# Interface mutations in a minibinder against deazaflavin-dependent nitroreductase

The starting design was an 87-residue minibinder whose three helices and two strands lay against the N-terminal helical region of the deazaflavin-dependent nitroreductase of *Mycobacterium tuberculosis*. All structures and binding outcomes described here were computed, and none was measured experimentally.

Target sequence: MPKSPPRFLNSPLSDFFIKWMSRINTWMYRRNDGEGLGGTFQKIPVALLTTTGRKTGQPRVNPLYFLRDGGRVIVAASKGGAEKNPMWYLNLKANPKVQVQIKKEVLDLTARDATDEERAEYWPQLVTMYPSYQDYQSWTDRTIPIVVCEP

Starting binder sequence: SLERDMETISIILKAMEKALAEKGVEVKFTFTEDDKGKLVLKMEVEILNEGVTEEELDEAFVKQLEKNDHPDIKEFVEEVEKIDDDD

Co-folded model of the target and the binder:
Amino acid sequence: MPKSPPRFLNSPLSDFFIKWMSRINTWMYRRNDGEGLGGTFQKIPVALLTTTGRKTGQPRVNPLYFLRDGGRVIVAASKGGAEKNPMWYLNLKANPKVQVQIKKEVLDLTARDATDEERAEYWPQLVTMYPSYQDYQSWTDRTIPIVVCEP
Amino acid sequence: SLERDMETISIILKAMEKALAEKGVEVKFTFTEDDKGKLVLKMEVEILNEGVTEEELDEAFVKQLEKNDHPDIKEFVEEVEKIDDDD
């Protein structure tokens, strides 16, 4: 059975925590290219995704769980099960050129939504990596997007 | 180093606890170790003021951070103040 959502999901408090934990993790990651505390979150390795702000044009960096599949990097736009997509997803829909950093490796990639077939392949792998994705999907009416970043 | 990173994170999290408490949101961060010796951060939250806005929390938190003279904290504040929240 999926867990119940936290009481403050979809609130200003939830947005505050998501934003600041992301900023703290990104800053920690950058101090040593992910070789220290910032390189994982909840014991799972993290990559930094850079998108172009759709309103400001400024680079926006977010730490994300990720899968690698050949030259591809796969991420989920879960926002902890919130009803709205994260802003970085909206950014990459507007400008699909993204950068992904995994430790010292920096990849310039093009982002797109996974196809239905790719979703069927990747979603189980994402859930195996981070079982809470299954809870998150149960907490929202939106289908959590899976993003494929490829050369 | 790990020790420097732990010090910096502790200062940031304590500032967050203080700022949120001023706005009626009690938060307690606790570092523990799992059974494999890996560091785990736990967060406990009690909301006493359900009318608080994200902007009020942001402002309170940045003000608490700005009170600290540690060079790493000053660097963190400088970095985050460059971010435009519109996207």
């Amino acid at each position: 059975m999926p867990k119940s959502p936290p009481r403050f999901l979809n609130s200003p408090l939830s947005d505050f925590f998501i934003k600041w934990m992301s900023r703290i993790n990104t800053w920690m990651y950058r101090r040593n290219d992910g070789e220290g505390l910032g390189g994982t979150f909840q014991k799972i390795p993290v990559a930094l995704l850079t998108t172009t702000g759709r309103k400001t044009g400024q680079p926006r960096v977010n730490p994300l769980y990720f899968l690698r599949d050949g030259g591809r990097v796969i991420v989920a736009a879960s926002k902890g099960g919130a009803e709205k997509n994260p802003m970085w997803y909206l950014n990459l829909k507007a400008n699909p050129k993204v950068q992904v950093q995994i430790k010292k490796e920096v990849l310039d990639l093009t982002a797109r939504d996974a196809t239905d077939e790719e979703r069927a392949e990747y979603w189980p792998q994402l859930v195996t990596m981070y079982p809470s994705y299954q809870d998150y999907q149960s907490w929202t009416d939106r289908t959590i997007p899976i993003v494929v970043c490829e050369p | 180093s790990l020790e420097r990173d732990m010090e910096t994170i502790s200062i940031i999290l304590k500032a967050m606890e203080k700022a949120l408490a001023e706005k009626g949101v009690e938060v307690k961060f606790t570092f523990t170790e799992d059974d494999k010796g890996k560091l785990v951060l736990k967060m406990e939250v009690e909301i006493l003021n359900e009318g608080v806005t994200e902007e009020e929390l942001d402002e309170a938190f940045v003000k608490q951070l700005e009170k600290n003279d540690h060079p790493d904290i000053k660097e963190f504040v400088e970095e985050v103040e460059k971010i435009d929240d519109d996207d």

Nonpolar binder side chains covered a hydrophobic stretch of the target, running from Phe8, Leu13, Phe16 and Phe17 through Trp20, Met21 and Ile24 to Trp27 and Met28. Around it, acidic binder residues paired with target Lys19, Arg23, Arg31, Lys43 and Arg60. Each variant of the binder was compared with its parent, the best design up to that point.

## Met6→Trp

Met6→Trp was predicted to improve binding. In the binder's first helix, methionine had only grazed target Leu37, whereas tryptophan rested against it, perhaps covering this loop residue more fully. Nearby, binder Asp5 and Thr8 gained hydrogen bonds to target Asn32 and Arg31, respectively. This variant became the parent.

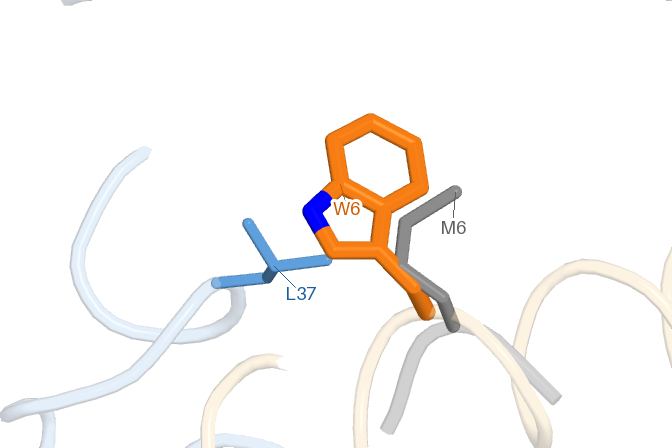
Met6→Trp beside target Leu37, with the old side chain in gray, the new one in orange and the target in blue. Here and below, any dashes link polar atoms that lie close in one sampled model; the description keeps to bonds found in a majority of the models.

## Leu20→Tyr/Thr53→Trp/Glu54→Asp/Leu57→Met

Predicted affinity decreased sharply with Leu20→Tyr/Thr53→Trp/Glu54→Asp/Leu57→Met. Binder Tyr20 left target Phe17 for Phe8 and Leu13, while Trp53 reached target Pro6 and Leu13. The shorter Asp54 lost all steady contact, including the salt bridge to target Lys19, and Met57 kept leucine's partners. The binder shifted, suggesting that the added aromatic bulk fitted poorly.

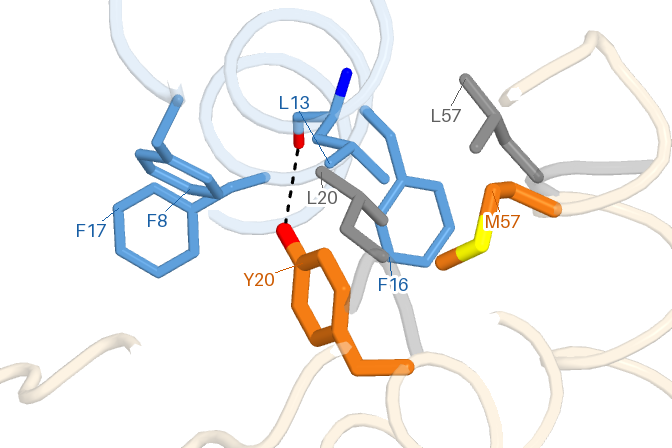
Leu20→Tyr and Leu57→Met with target Phe8, Leu13, Phe16 and Phe17.

## Trp6→Leu/Val25→Met/Val45→Phe/Phe61→Ile

Trp6→Leu/Val25→Met/Val45→Phe/Phe61→Ile was predicted to impair binding severely. On the binder's strands, Met25 extended to target Phe17, while Phe45 exchanged that partner for Leu13. Leu6 still met target Leu37, and Ile61 still met target Phe16 and Trp20, but with smaller side chains. Redistributing bulk may have spoiled the hydrophobic fit, although no mutation was isolated.

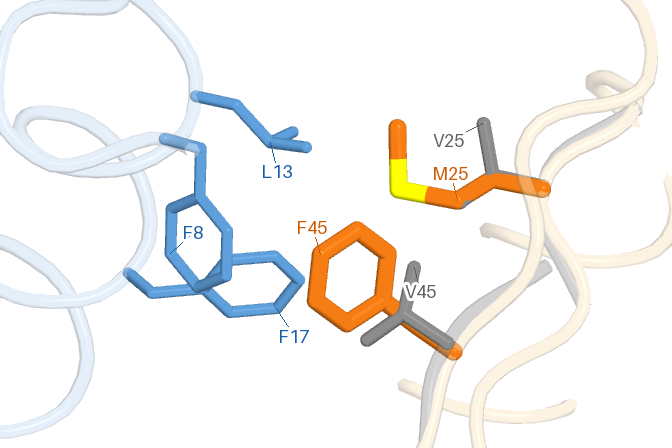
Val45→Phe and Val25→Met near target Phe8, Leu13 and Phe17, with the old binder superimposed on the new pose.

## Glu54→His/Phe61→Leu/Asp86→Glu

With Glu54→His/Phe61→Leu/Asp86→Glu, predicted affinity decreased. In the binder's second helix, His54 replaced the salt bridge to target Lys19 with a hydrogen bond, and Leu61 stayed against target Phe16 and Trp20. In the tail, Glu86 reached target Thr56. Losing an aromatic ring beside two target aromatics was a plausible cost.

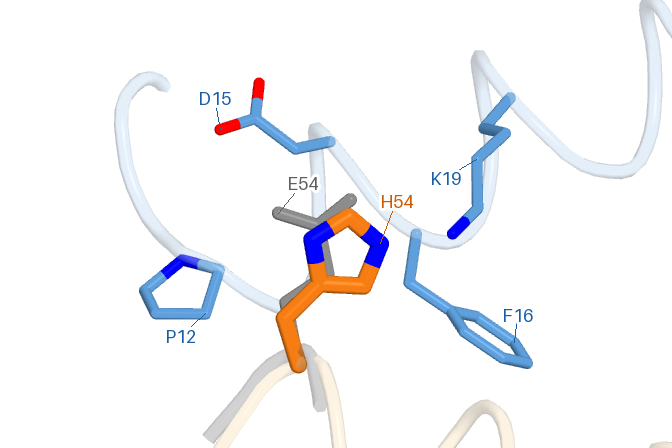
Glu54→His with target Pro12, Asp15, Phe16 and Lys19.

## Asp5→Glu/Thr8→Asn/Val45→Ile/Asp58→Ser

Asp5→Glu/Thr8→Asn/Val45→Ile/Asp58→Ser left predicted affinity essentially unchanged. Binder Glu5 and Asn8 gave up polar links to target Arg31, although Glu5 added contact with target Gly36. Ile45 retained valine's partners, and Ser58 hydrogen-bonded to target Lys19 and Trp20 without the former salt bridge. The parent was retained.

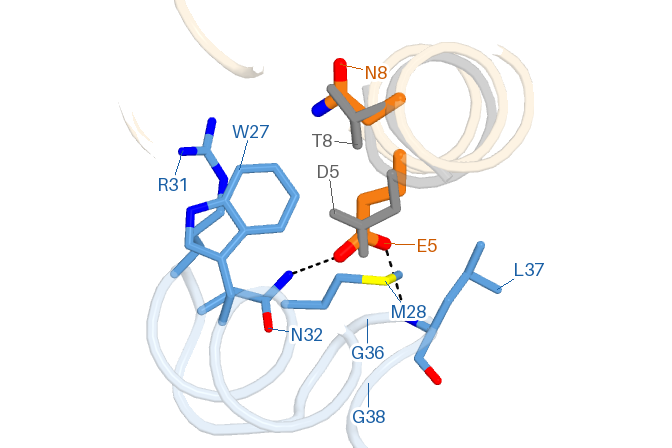
Asp5→Glu and Thr8→Asn among target Trp27, Met28, Arg31, Asn32, Gly36 and Leu37.

## Ile12→Arg/Asp34→Tyr/Met43→Asp/Asp72→Tyr

The combination Ile12→Arg/Asp34→Tyr/Met43→Asp/Asp72→Tyr was predicted to diminish binding greatly. Binder Arg12 placed a charge against hydrophobic target Ile24 and Trp27, and Asp43 lost hold of target Phe17. Tyr72 reduced the salt bridge with target Arg31 to a hydrogen bond and packing, while Tyr34 moved from target Lys43 to Leu37. Introducing charges into nonpolar surroundings probably contributed, since it strips them of water.

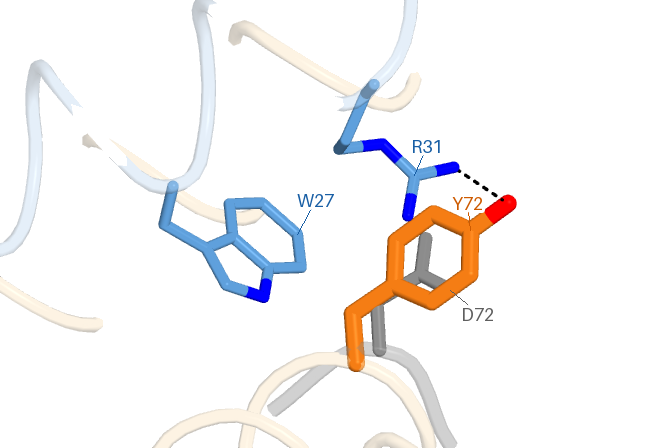
Asp72→Tyr beside target Trp27 and Arg31.

## Asp5→Glu/Val40→Ser/Asp84→Pro

Predicted affinity increased slightly with Asp5→Glu/Val40→Ser/Asp84→Pro. Binder Glu5 again traded target Arg31 for Gly36, and binder Glu75 now paired with that arginine. Ser40 withdrew from target Lys43. Pro84 lay against target Gln58 and Arg60, where aspartate had touched Thr56 and made a backbone hydrogen bond to Arg60. Proline may have steadied the tail, but its share was uncertain. All three mutations were carried forward.

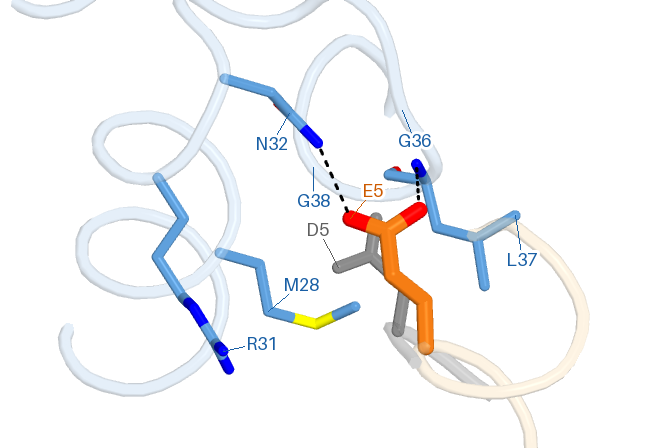
Asp5→Glu with target Met28, Arg31, Asn32, Gly36, Leu37 and Gly38.

## Leu39→Glu

Leu39→Glu made no appreciable difference to predicted binding. The binder's loop leucine had scarcely reached target Lys43, whereas glutamate formed a salt bridge with it. Competition from water may have left this peripheral ion pair with little net value, and the mutation was not kept.

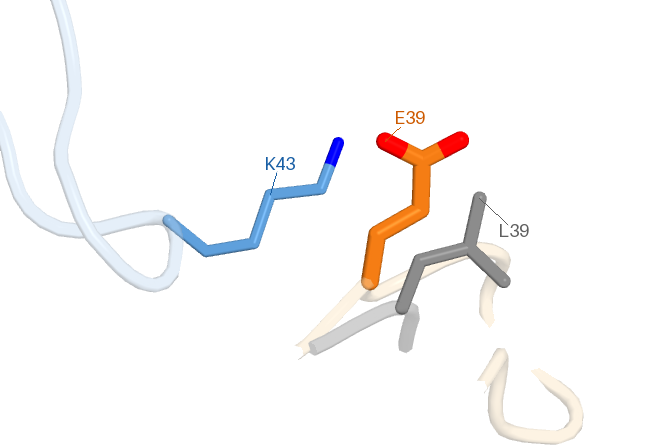
Leu39→Glu beside target Lys43.

## Met43→Pro

Predicted affinity held steady with Met43→Pro. Methionine in the binder's second strand had touched target Phe8 and Phe17, while proline made no lasting contact. That packing appeared dispensable, perhaps because neighbouring side chains covered the same rings. Its loss alone was therefore unlikely to explain the earlier result with Asp43. The parent stayed in place.

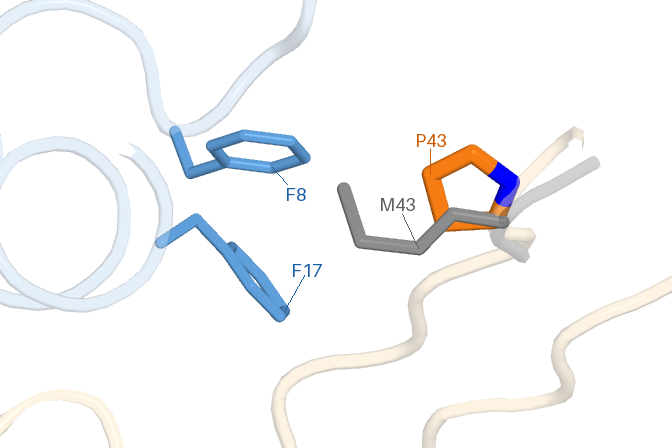
Met43→Pro with target Phe8 and Phe17.

## Glu33→Val/Gly37→Ala/Glu54→Leu/Glu78→Lys

Glu33→Val/Gly37→Ala/Glu54→Leu/Glu78→Lys was predicted to bind much like the parent and was set aside. Binder Leu54 kept contact with target Asp15 and Phe16, shedding both the repulsion from Asp15 and the attraction to Lys19, effects that may have cancelled. Val33 gained target Leu37 as binder Trp6 lost it. Ala37 only brushed the target, and position 78 remained clear of it.

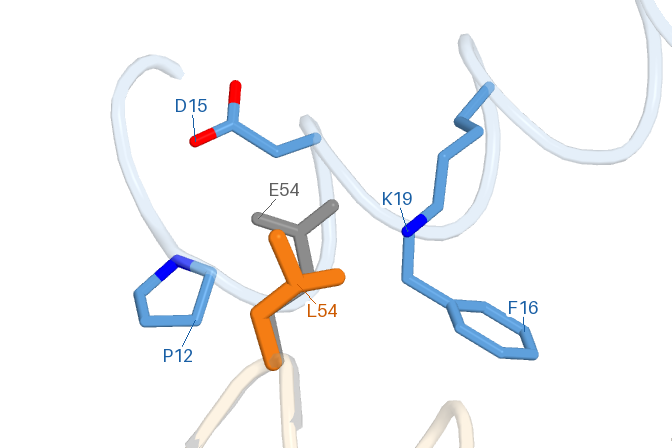
Glu54→Leu with target Pro12, Asp15, Phe16 and Lys19.

## Leu41→Ile/Glu54→Leu/Glu75→Asp

No clear change in predicted affinity followed Leu41→Ile/Glu54→Leu/Glu75→Asp. Binder Ile41 lost a backbone hydrogen bond to target Gln42, whereas Asp75 kept the salt bridge to target Arg31 and added a hydrogen bond to Trp27. Leu54 behaved as before. Gains and losses apparently balanced, and the parent stood.

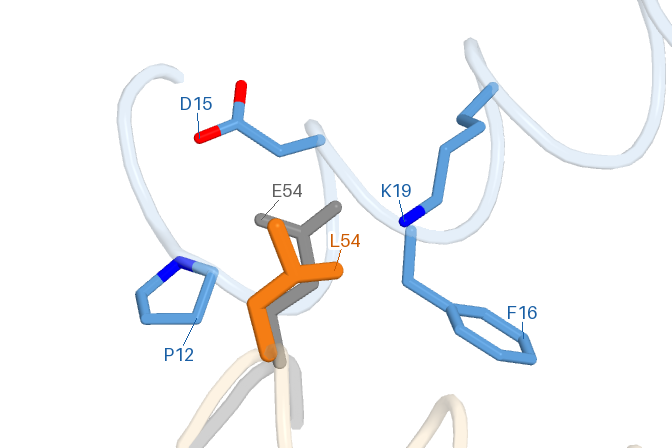
Glu54→Leu facing target Pro12, Asp15, Phe16 and Lys19.

## Thr8→Asp/Glu54→Leu/Val62→Ile/Ile83→Leu

Thr8→Asp/Glu54→Leu/Val62→Ile/Ile83→Leu had a neutral effect on predicted binding. Binder Asp8 paired with target Arg31 while binder Glu75 let go, so the arginine simply changed partners. The conservative replacements Ile62 and Leu83 stayed on target Trp20 and Arg23, respectively, and Leu54 repeated its trade. None was adopted from this variant.

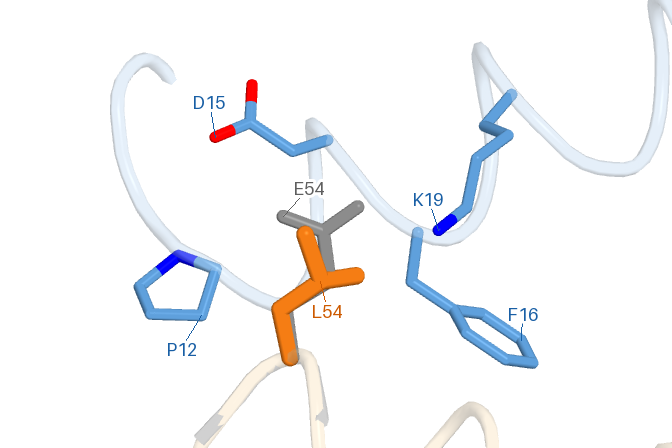
Target Pro12, Asp15, Phe16 and Lys19 around the binder's Glu54→Leu mutation.

## Thr8→Asn/Gly37→Ala/Glu54→Leu/Val62→Leu

Thr8→Asn/Gly37→Ala/Glu54→Leu/Val62→Leu was predicted to boost binding slightly. Binder Asn8 remained on target Trp27, Leu54 on target Asp15 and Phe16, and Leu62 on target Trp20. Near Ala37, binder Leu39 gained backbone hydrogen bonds with target Gln42 and Lys43. Only Leu62 had not already appeared in a neutral variant, so its longer reach may have helped, though the combination could equally have mattered. This variant became the parent.

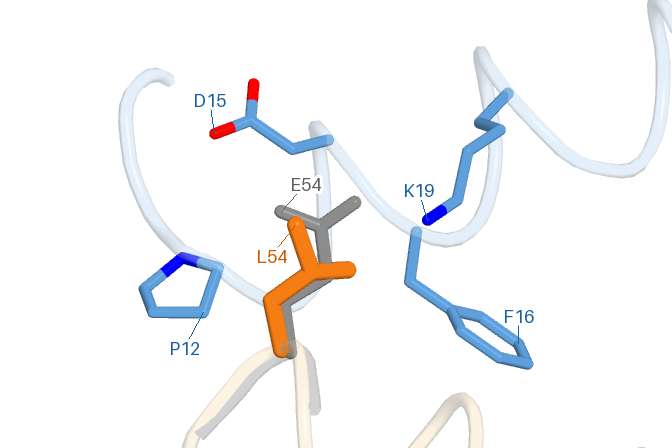
Glu54→Leu alongside target Pro12, Asp15, Phe16 and Lys19.

## Val45→Met/Leu54→Arg/Phe61→Ile/Glu79→Arg

Val45→Met/Leu54→Arg/Phe61→Ile/Glu79→Arg was predicted to impair binding. Binder Met45 added target Leu13, Arg54 exchanged target Asp15 for Pro12, and Arg79 brought positive charge close to target Arg30. Ile61 still touched target Phe16 and Trp20. Repulsion may have contributed, as may the missing ring: every variant that replaced binder Phe61 fared worse, though always with other mutations present.

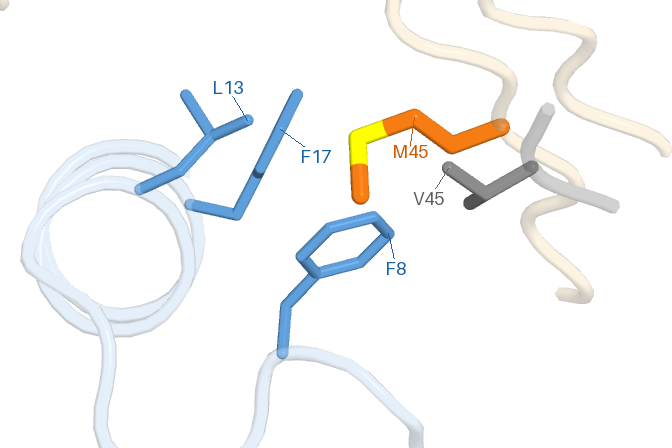
Val45→Met with target Phe8, Leu13 and Phe17.

## Trp6→Lys/Lys38→Arg/Leu41→Ile/Glu75→Asp

Predicted affinity was about the same after Trp6→Lys/Lys38→Arg/Leu41→Ile/Glu75→Asp. Binder Lys6 largely lost contact with target Leu37, but Arg38 added target Thr40 and a hydrogen bond to the Lys43 backbone. Ile41 kept its bond to target Gln42, and Asp75 gained one to target Trp27. These additions may have offset the loss of tryptophan. The parent was kept.

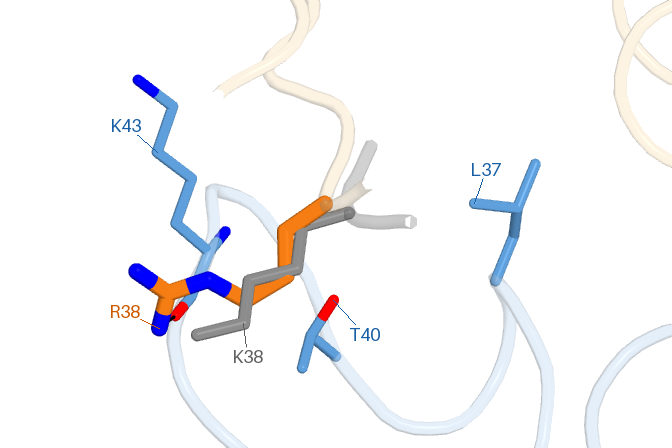
Lys38→Arg near target Leu37, Thr40 and Lys43.

## Asp58→Arg

The charge reversal Asp58→Arg hardly altered predicted binding. It removed the second helix's salt bridge to target Lys19 and hydrogen bond to Trp20, and placed a like charge near target Arg23. The contacts did not explain this tolerance. The mutation was not carried forward.

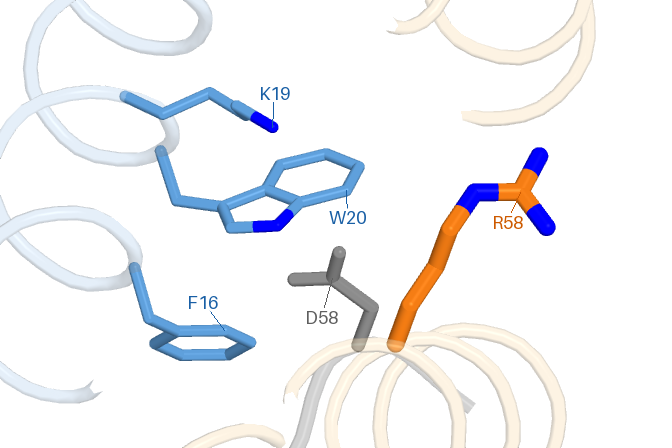
Asp58→Arg with target Phe16, Lys19 and Trp20.

## Lys28→Arg/Glu33→Val/Ser40→Glu/Glu75→Asp

Lys28→Arg/Glu33→Val/Ser40→Glu/Glu75→Asp left predicted affinity level with that of the parent, which was retained. Binder Glu40 formed a salt bridge with target Lys43, Asp75 again bonded to target Trp27, and position 28 stayed outside the interface. Val33 once more met target Leu37 as binder Trp6 lost it, suggesting an exchange of packing with no net gain.

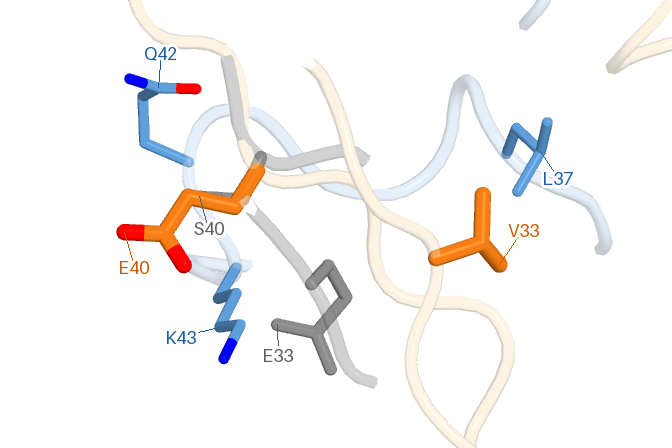
Ser40→Glu and Glu33→Val with target Leu37, Gln42 and Lys43.

## The resulting design and the target's preferences

The best design carried Asp5→Glu/Met6→Trp/Thr8→Asn/Gly37→Ala/Val40→Ser/Glu54→Leu/Val62→Leu/Asp84→Pro. Its predicted affinity was far higher than that of the starting design, and its interface was modelled with confidence.

Final binder sequence: SLEREWENISIILKAMEKALAEKGVEVKFTFTEDDKAKLSLKMEVEILNEGVTLEELDEAFLKQLEKNDHPDIKEFVEEVEKIPDDD

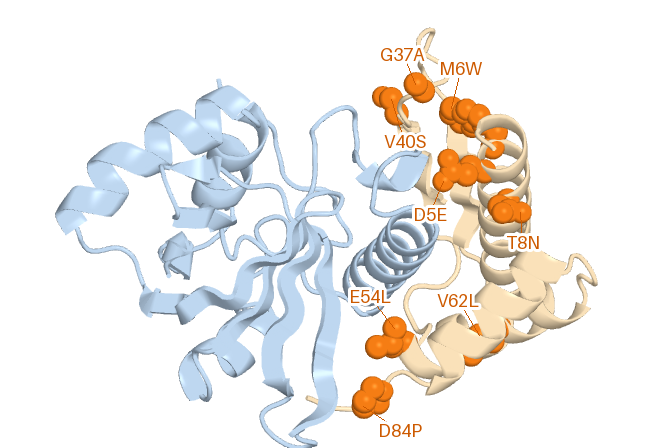
The final complex, with the target in pale blue, the binder in pale orange and side chains that differ from the start as orange spheres.

The predictions favored closely fitted nonpolar coverage of the target's hydrophobic stretch. Binder Met16, Leu20, Val25, Val27, Val45, Ile47 and Leu57 covered the patch formed by target Phe8, Leu13, Phe16 and Phe17. Binder Phe61, Leu62 and Phe76 surrounded target Trp20, and binder Ile12 met target Ile24 and Trp27. Tryptophan at binder position 6, against target Leu37, gave the only gain traceable to one mutation, although it was replaceable in one combination.

At the edges, the favored design placed acidic binder residues 72 and 75 beside target Arg31 and an acidic tail beside target Lys55 and Arg60. Extra salt bridges to target Lys43 brought no evident benefit, and binder positions 43 and 58 each tolerated a drastic substitution. On the evidence of combined mutations, the predictions favored keeping phenylalanine at binder position 61 and avoiding aromatic bulk at 20 and 45 or a charge at 12.